How can a small protein grip the exposed edge of a β-strand, flanked by helices that mix greasy and charged side chains? Its backbone must find hydrogen bonds while its side chains suit both kinds of surface. That is the problem posed by this site on a bacterial nucleotidyl transferase domain-containing protein. All structures and binding effects here are computed predictions, not measurements.

Target sequence: MKAMLLAAGEGTRLRPHTEKLPKPMISISGKAILEHNVDLLARYGIPEVAINLHHCAEVVVNHFGDGSGFGVNITYSYEPELLGTAGAVKKLERFFEGTFLVIYSDNLINCDLRRLVAFHHEHGGIATIALHYRDDVSQSGVVALNGNDRVTHFLEKPQAERAISHWVNAGVLVLETEVLKYIPSRTPSDFGREVLPSLLGQGERLYGYRLCEGEEIWWIDRIEDLDHVLNSFKGIEPRESY

Starting minibinder: MRILRRPNGSFVILEPDDDDDDDDPDFVRIVVRVFDKNGKLKKEYRARFLSDVFNDDSPDEDLRKIVFDPDDN

Predicted structure:
Amino acid sequence: MKAMLLAAGEGTRLRPHTEKLPKPMISISGKAILEHNVDLLARYGIPEVAINLHHCAEVVVNHFGDGSGFGVNITYSYEPELLGTAGAVKKLERFFEGTFLVIYSDNLINCDLRRLVAFHHEHGGIATIALHYRDDVSQSGVVALNGNDRVTHFLEKPQAERAISHWVNAGVLVLETEVLKYIPSRTPSDFGREVLPSLLGQGERLYGYRLCEGEEIWWIDRIEDLDHVLNSFKGIEPRESY
Amino acid sequence: MRILRRPNGSFVILEPDDDDDDDDPDFVRIVVRVFDKNGKLKKEYRARFLSDVFNDDSPDEDLRKIVFDPDDN
């Protein structure tokens, strides 16, 4: 199984922290956000990793090299112009085979990737979206499910009166390579604004995996979030405790 | 082989990795060697890229954005 870590965001709302660092390279508990997400993939035996680059790309490449020091094999894709979350995946379409993961590497994520992938295969959809509960969904991709975990609606950053759920895209996607046909080449494209809604409109089966007890996401969108995480985050504990 | 110079006299040498067993033309593994202004090797690492960034038409400015350490003087 292959995975992509999306690391190309500029993180402008976290300036001055991001003036000379890409957001995923901000250090939390002695490791970069991106390194925490690389360690997550390595822990679950997913060593074939792609990372897209844009802002301060040299910081990422200099730190990780080929990934061998982190128990992974990294392939980089440099984006002189941002392609969006889905456009970045499409650019690397020749890297992917069968089922693959996409992780938004600008937040800290503790997800049981084995359980998530098993859920995806059990339901047999073209895509599975990991979901997290949020009180304020106005900055998120909001997902409504039926009683069989099937996605019925997807609303990107809805106004509060239009919000249909508190379950939001947690930034972990399990995708089949058939999704790549829905993403235009060399064109900026986002999963939340374009691709996920298009999949639903075409009648494709999408499922939502609600993060379980012991699974977690730490949102780092603003300075206040960063300050909170710097003071409270203690590390990610493996679910299979040894 | 590409040689990228900074105004301070430091430079980076980029070479294809001779040990790369992957024959897939869509990807390239590069050895990156970073030298200070006196020609002393400071860093050496390998990185694998989608090959679009390391072709004959790639501008030095794009390569600099990928391989120069912003803290390197």

Each trial alters the binder and is compared with the reference, the best design so far.

Problem: Binder Leu50 pairs its backbone with target Tyr76 and rests against Ser77, Lys91 and Leu92, while binder Ile66 touches target Tyr78. Does Leu50→Asp with Ile66→Trp bind more tightly?

Solution: No; predicted binding is far weaker, and no reliable pose emerges. Burying a charge or accommodating a bulky ring could each be costly.

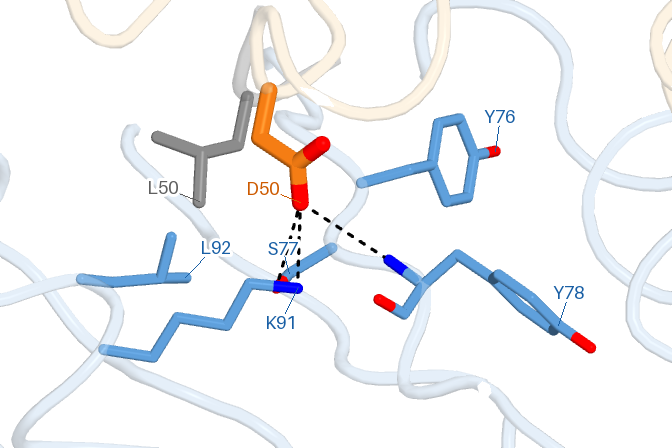
Leu50→Asp near target Tyr76, Ser77, Tyr78, Lys91 and Leu92, with the old side chain gray, the new orange and the target's residues blue. In every panel, a dashed line is a polar contact in that particular model; the text goes by what most predictions agree on, which may be fewer bonds.

Problem: Binder Asp62 lies against target Tyr78. Is the binder improved by Asp62→Thr?

Solution: It appears so in the prediction, and this becomes the reference. Threonine keeps the contact, and a small, neutral side chain may suit the aromatic ring better than a carboxylate.

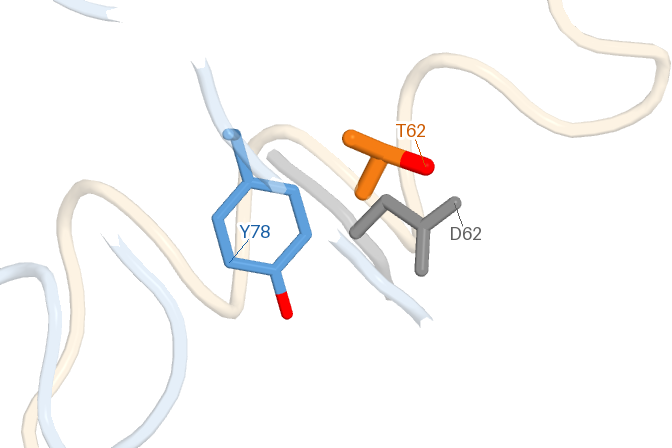
Asp62→Thr beside target Tyr78.

Problem: Binder Phe49, in the pairing strand, nestles against target Val61 and Tyr76. Would Phe49→Ala be worth keeping?

Solution: No, predicted binding declines sharply, leaving no dependable pose. A methyl group probably cannot cover this hydrophobic patch.

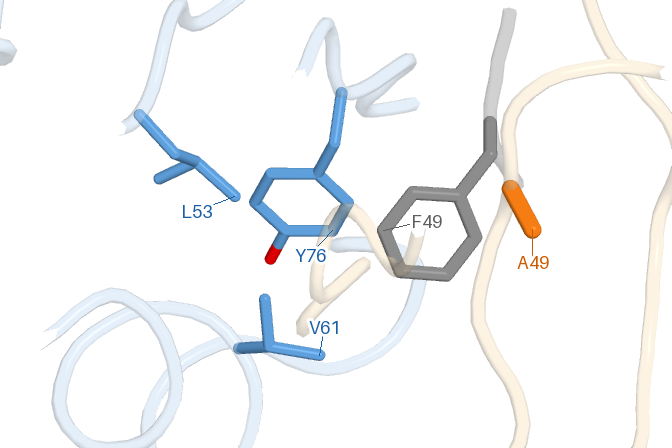
Phe49→Ala overlaid on the earlier pose, with target Leu53, Val61 and Tyr76.

Problem: With binder Phe49 still against target Val61 and Tyr76, does the Phe49→Ile variant hold on more tightly?

Solution: Seemingly not; its modelled grip loosens greatly, and its placement is uncertain. Hydrophobicity alone looks insufficient, so the ring's size and flatness may matter.

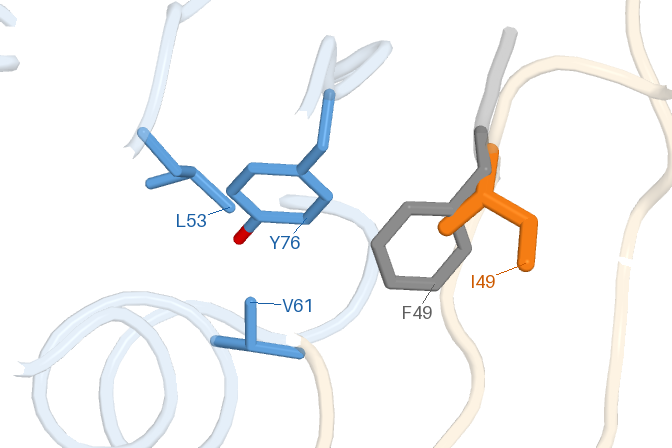
Phe49→Ile overlaid on the earlier pose, with target Leu53, Val61 and Tyr76.

Problem: Binder Tyr45 leans on Val61 and Asn62 in a target helix. After Tyr45→Ser, how well does the binder bind?

Solution: Probably less well, by the prediction. Serine makes no lasting target contact, presumably being too short to reach the helix.

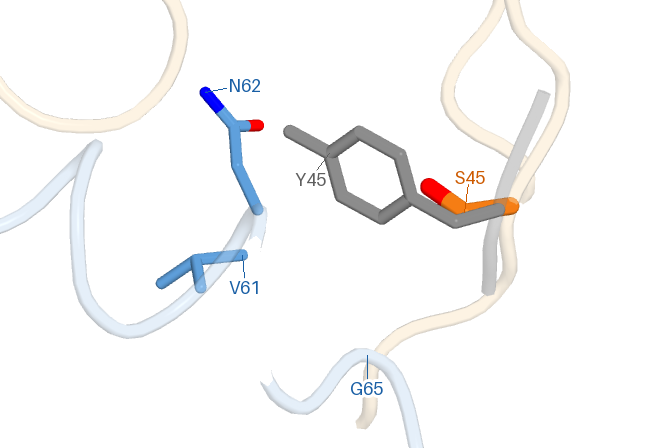
Tyr45→Ser near target Val61, Asn62 and Gly65.

Problem: Binder Phe68, in a loop, only grazes target Glu58. Does Phe68→Val bind more tightly than the reference?

Solution: Yes, tighter binding is predicted, and the substitution is carried forward. Valine also just grazes Glu58, so contacts do not explain the gain.

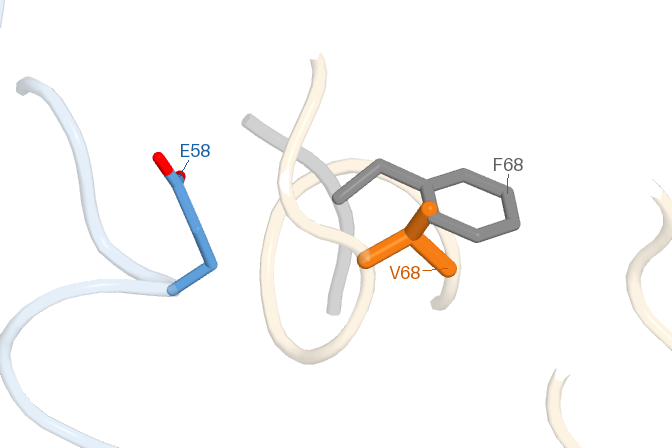
Phe68→Val near target Glu58.

Problem: Binder Phe27 touches target Thr75 and Phe95, and binder Leu50 meets target Tyr76, Ser77, Lys91 and Leu92. Do Phe27→Ala and Leu50→Val improve the binder?

Solution: It appears not; predicted binding worsens. Alanine loses both contacts, while valine keeps the backbone bond but no longer reaches Lys91. Either loss of packing could be responsible.

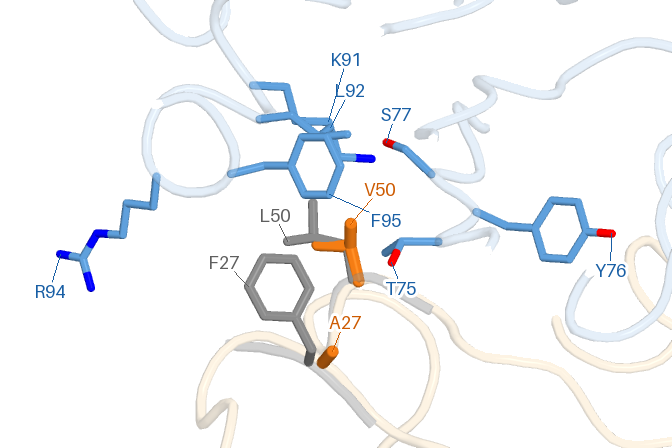
Phe27→Ala and Leu50→Val with target Thr75, Tyr76, Ser77, Lys91, Leu92, Arg94 and Phe95.

Problem: Binder Ala47 and Phe49 both touch target Tyr76, and Phe49 also meets Val61. Would Ala47→Phe with Phe49→Tyr be worth adopting?

Solution: No, computed binding falls steeply, with no trustworthy pose. The extra ring may crowd the strands, or the hydroxyl may be buried without a partner.

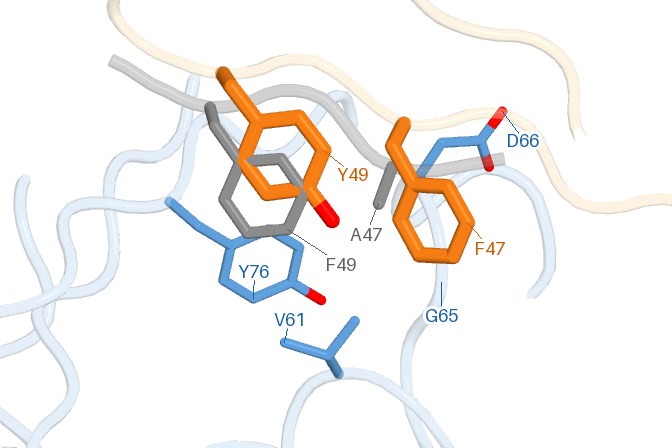
Ala47→Phe and Phe49→Tyr with target Val61, Gly65, Asp66 and Tyr76.

Problem: Binder Asp52, in a loop, forms a salt bridge with target Lys91. Does Asp52→Tyr hold the target more tightly?

Solution: Seemingly not; the predicted grip is much looser. Tyrosine lies against Lys91 and hydrogen-bonds to it and to the Tyr78 backbone, but this apparently cannot replace the charge pairing.

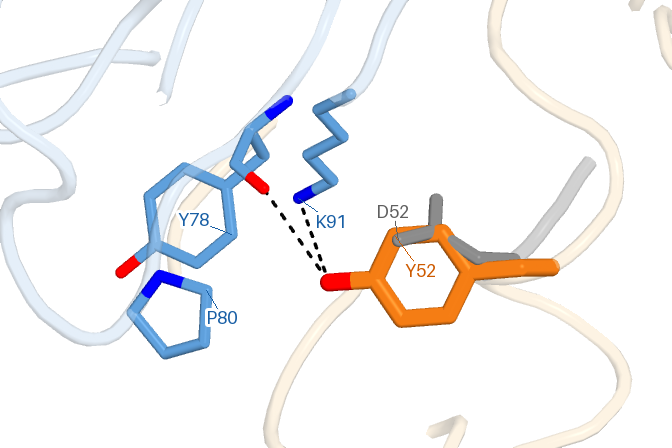
Asp52→Tyr with target Tyr78, Pro80 and Lys91.

Problem: Binder Thr62, in a helix, contacts target Tyr78. How well does the binder bind after Thr62→Phe?

Solution: Probably far less well, the model suggests. The ring reaches target Tyr78 and Pro80, and binder Tyr45 gains target Gly65, but binder Asp71 loses a salt bridge to target Lys20. The added bulk may shift the binder unfavorably.

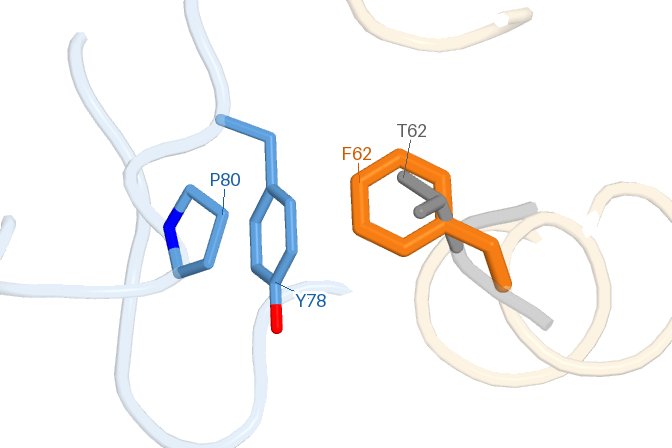
Thr62→Phe with target Tyr78 and Pro80.

Problem: Binder Tyr45 touches target Val61 and Asn62, hydrogen-bonding to the latter. Binder Arg48 touches and hydrogen-bonds to target Thr75, and pairs its backbone with Tyr76. Does Tyr45→Phe with Arg48→His bind more tightly?

Solution: Yes, it is predicted to, and both enter the reference. Phenylalanine gives up the hydrogen bond but adds target Gly65, while histidine preserves arginine's contacts. Binder Ile66 and Val67 gain backbone hydrogen bonds to target Glu58 and Asn62, though some contacts elsewhere lapse. Better seating against that helix may explain the gain, which cannot be credited to either substitution alone.

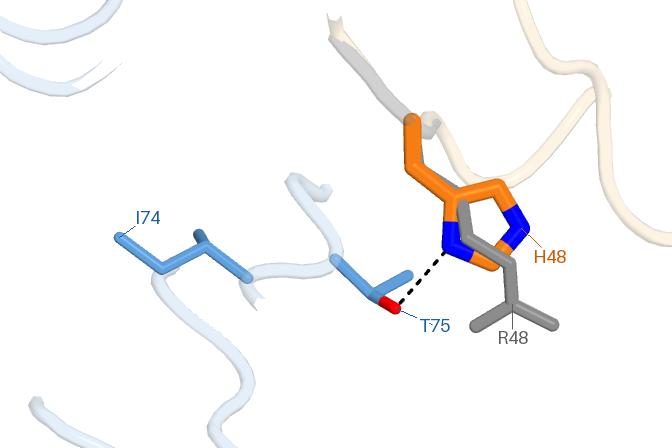
Arg48→His with target Ile74 and Thr75.

Problem: Binder Arg46 rests on target Asp66 and pairs with its backbone, whereas binder Ser58 has no stable target contact. Is the binder improved by Arg46→Lys with Ser58→Thr?

Solution: It appears not; the prediction hardly changes, and the reference stays. Lysine keeps the charge and the Asp66 contacts, and threonine remains off the interface.

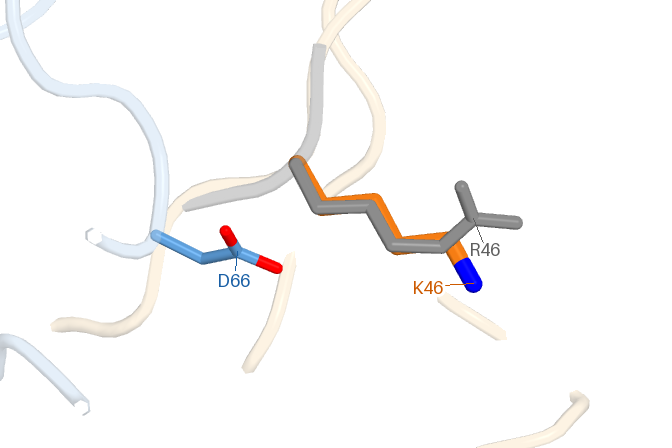
Arg46→Lys beside target Asp66.

Problem: Binder Ala47 now only brushes target Val61, Gly65, Asp66 and Tyr76, as binder Lys65 does target Ala57, Glu58 and Tyr78. Would Ala47→Tyr with Lys65→Phe be worth keeping?

Solution: No, predicted binding declines greatly. Tyrosine presses on target Val61 and Gly65, and phenylalanine on Leu53, Ala57, Glu58, Val61 and Tyr78. However, binder Phe45 loses target Val61 and Asn62, and binder Lys43 loses a hydrogen bond. The new rings may displace more useful contacts.

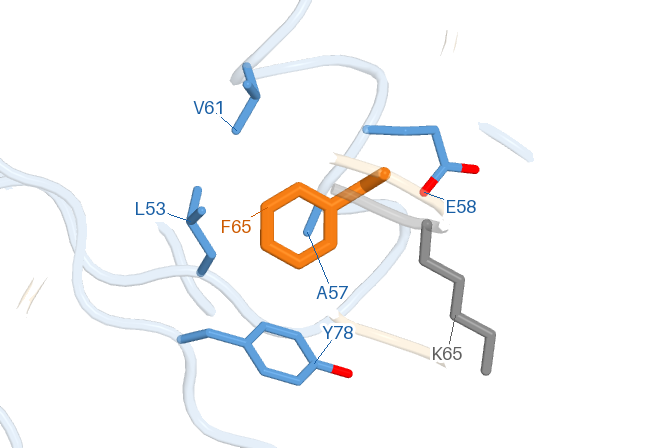
Lys65→Phe with target Leu53, Ala57, Glu58, Val61 and Tyr78, the old binder overlaid on the new pose.

Problem: Binder Arg46 lies against target Asp66, backbone bonded to backbone. Does Arg46→Lys alone hold on more tightly?

Solution: Seemingly not; the modelled grip stays similar, so arginine remains. The same contacts persist, suggesting that either long, positive side chain serves.

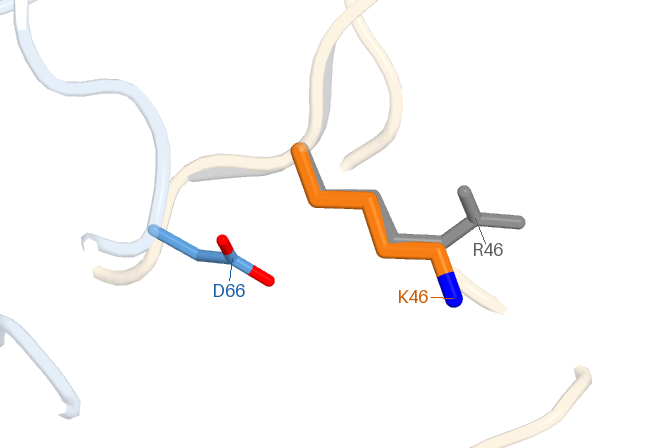
Arg46→Lys, made alone, beside target Asp66.

Problem: In the current reference, binder Phe49 still covers target Val61 and Tyr76. How well does it bind after Phe49→Ala?

Solution: Probably far less well, as the prediction again finds no reliable pose. The intervening gains evidently cannot compensate for the missing ring.

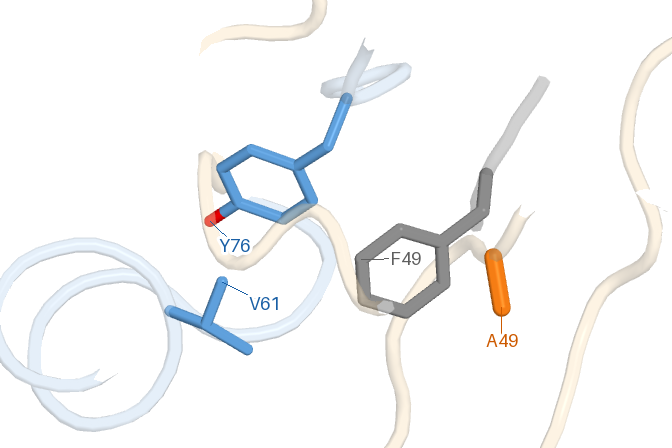
Phe49→Ala overlaid on the earlier pose, with target Val61 and Tyr76.

Problem: Binder Leu50 bonds to the target's Tyr76 backbone and touches Ser77, Lys91 and Leu92. Does Leu50→Ala bind more tightly?

Solution: No; binding is predicted to be much weaker. The backbone bond and Ser77 contact survive, but Lys91 and Leu92 are out of reach, and binder Val53 leaves target Tyr78 and Pro80. Leucine's hydrophobic reach seems to matter beyond strand pairing.

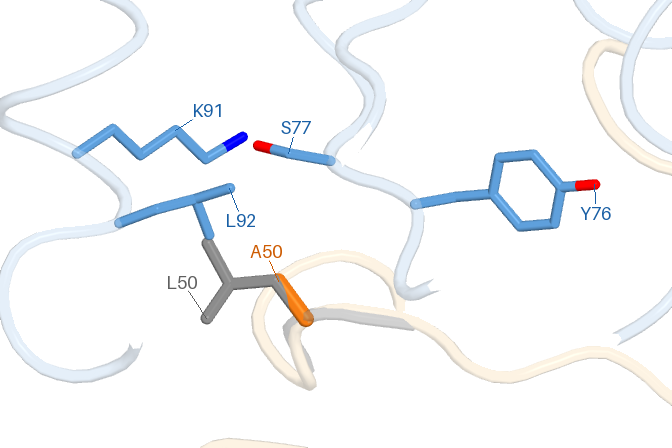
Leu50→Ala with target Tyr76, Ser77, Lys91 and Leu92.

Problem: Binder Val68 skims target Glu58 and Asn62. Does Val68→Ile improve the binder?

Solution: It appears not; predicted binding worsens. Isoleucine skims the same residues, but binder Phe45 loses target Gly65, and binder Ile66 its backbone bond to target Glu58. Since valine also outperforms phenylalanine, this loop may prefer less bulk.

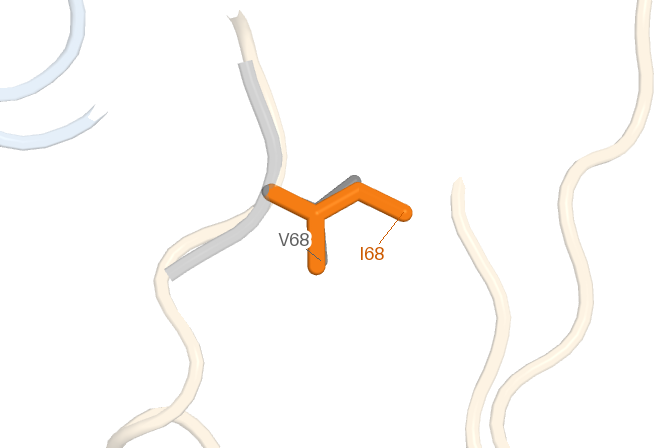
Val68→Ile, with no target residue close enough to be drawn.

Problem: Binder Val34 makes no consistent target contact, and binder Phe49 sits on target Val61 and Tyr76. Would Val34→Lys with Phe49→Ala be worth keeping?

Solution: No, predicted binding drops sharply, with no dependable pose. Phe49→Ala does this by itself, so the lysine's effect is unknown.

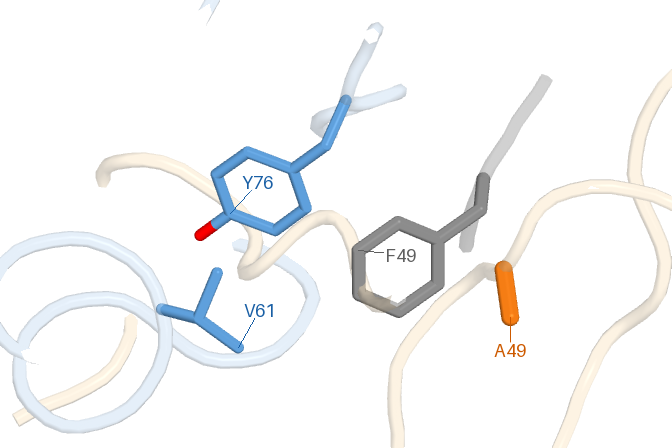
Phe49→Ala, from the paired substitution, overlaid on the earlier pose with target Val61 and Tyr76.

The best design carries Tyr45→Phe, Arg48→His, Asp62→Thr and Phe68→Val. It has a confidently modelled interface and is predicted to bind far better than the start.

Final sequence: MRILRRPNGSFVILEPDDDDDDDDPDFVRIVVRVFDKNGKLKKEFRAHFLSDVFNDDSPDETLRKIVVDPDDN

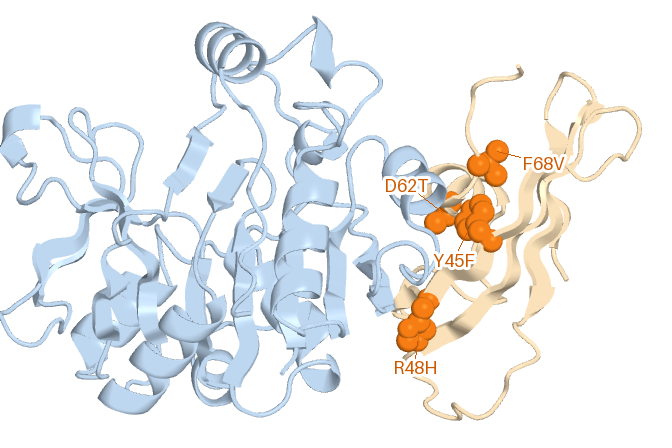
The final complex, with the target pale blue, the binder pale orange and side chains differing from the start as orange spheres.

What, then, does this target want? The predictions favor a binder strand that pairs with target Asp66 and Tyr76 through positions 46, 48 and 50. Its side chains should include phenylalanine at 49 over target Val61 and Tyr76, leucine at 50 reaching Lys91 and Leu92, and an aromatic ring at 45 against Val61 and Asn62. Nearby, they favor aspartate at 52 opposite target Lys91, and compact, neutral residues at 62 and 68, namely threonine and valine. Arginine or lysine serves at 46, and both arginine and histidine at 48 can hydrogen-bond to target Thr75.

The predictions disfavor shrinking 45, 49 or 50, trading the charge at 52 for a ring, and adding bulk at 62 or 68. Removing the ring at 27 or adding rings at 47, 65 or 66 also looks risky, although those changes are tested only in pairs.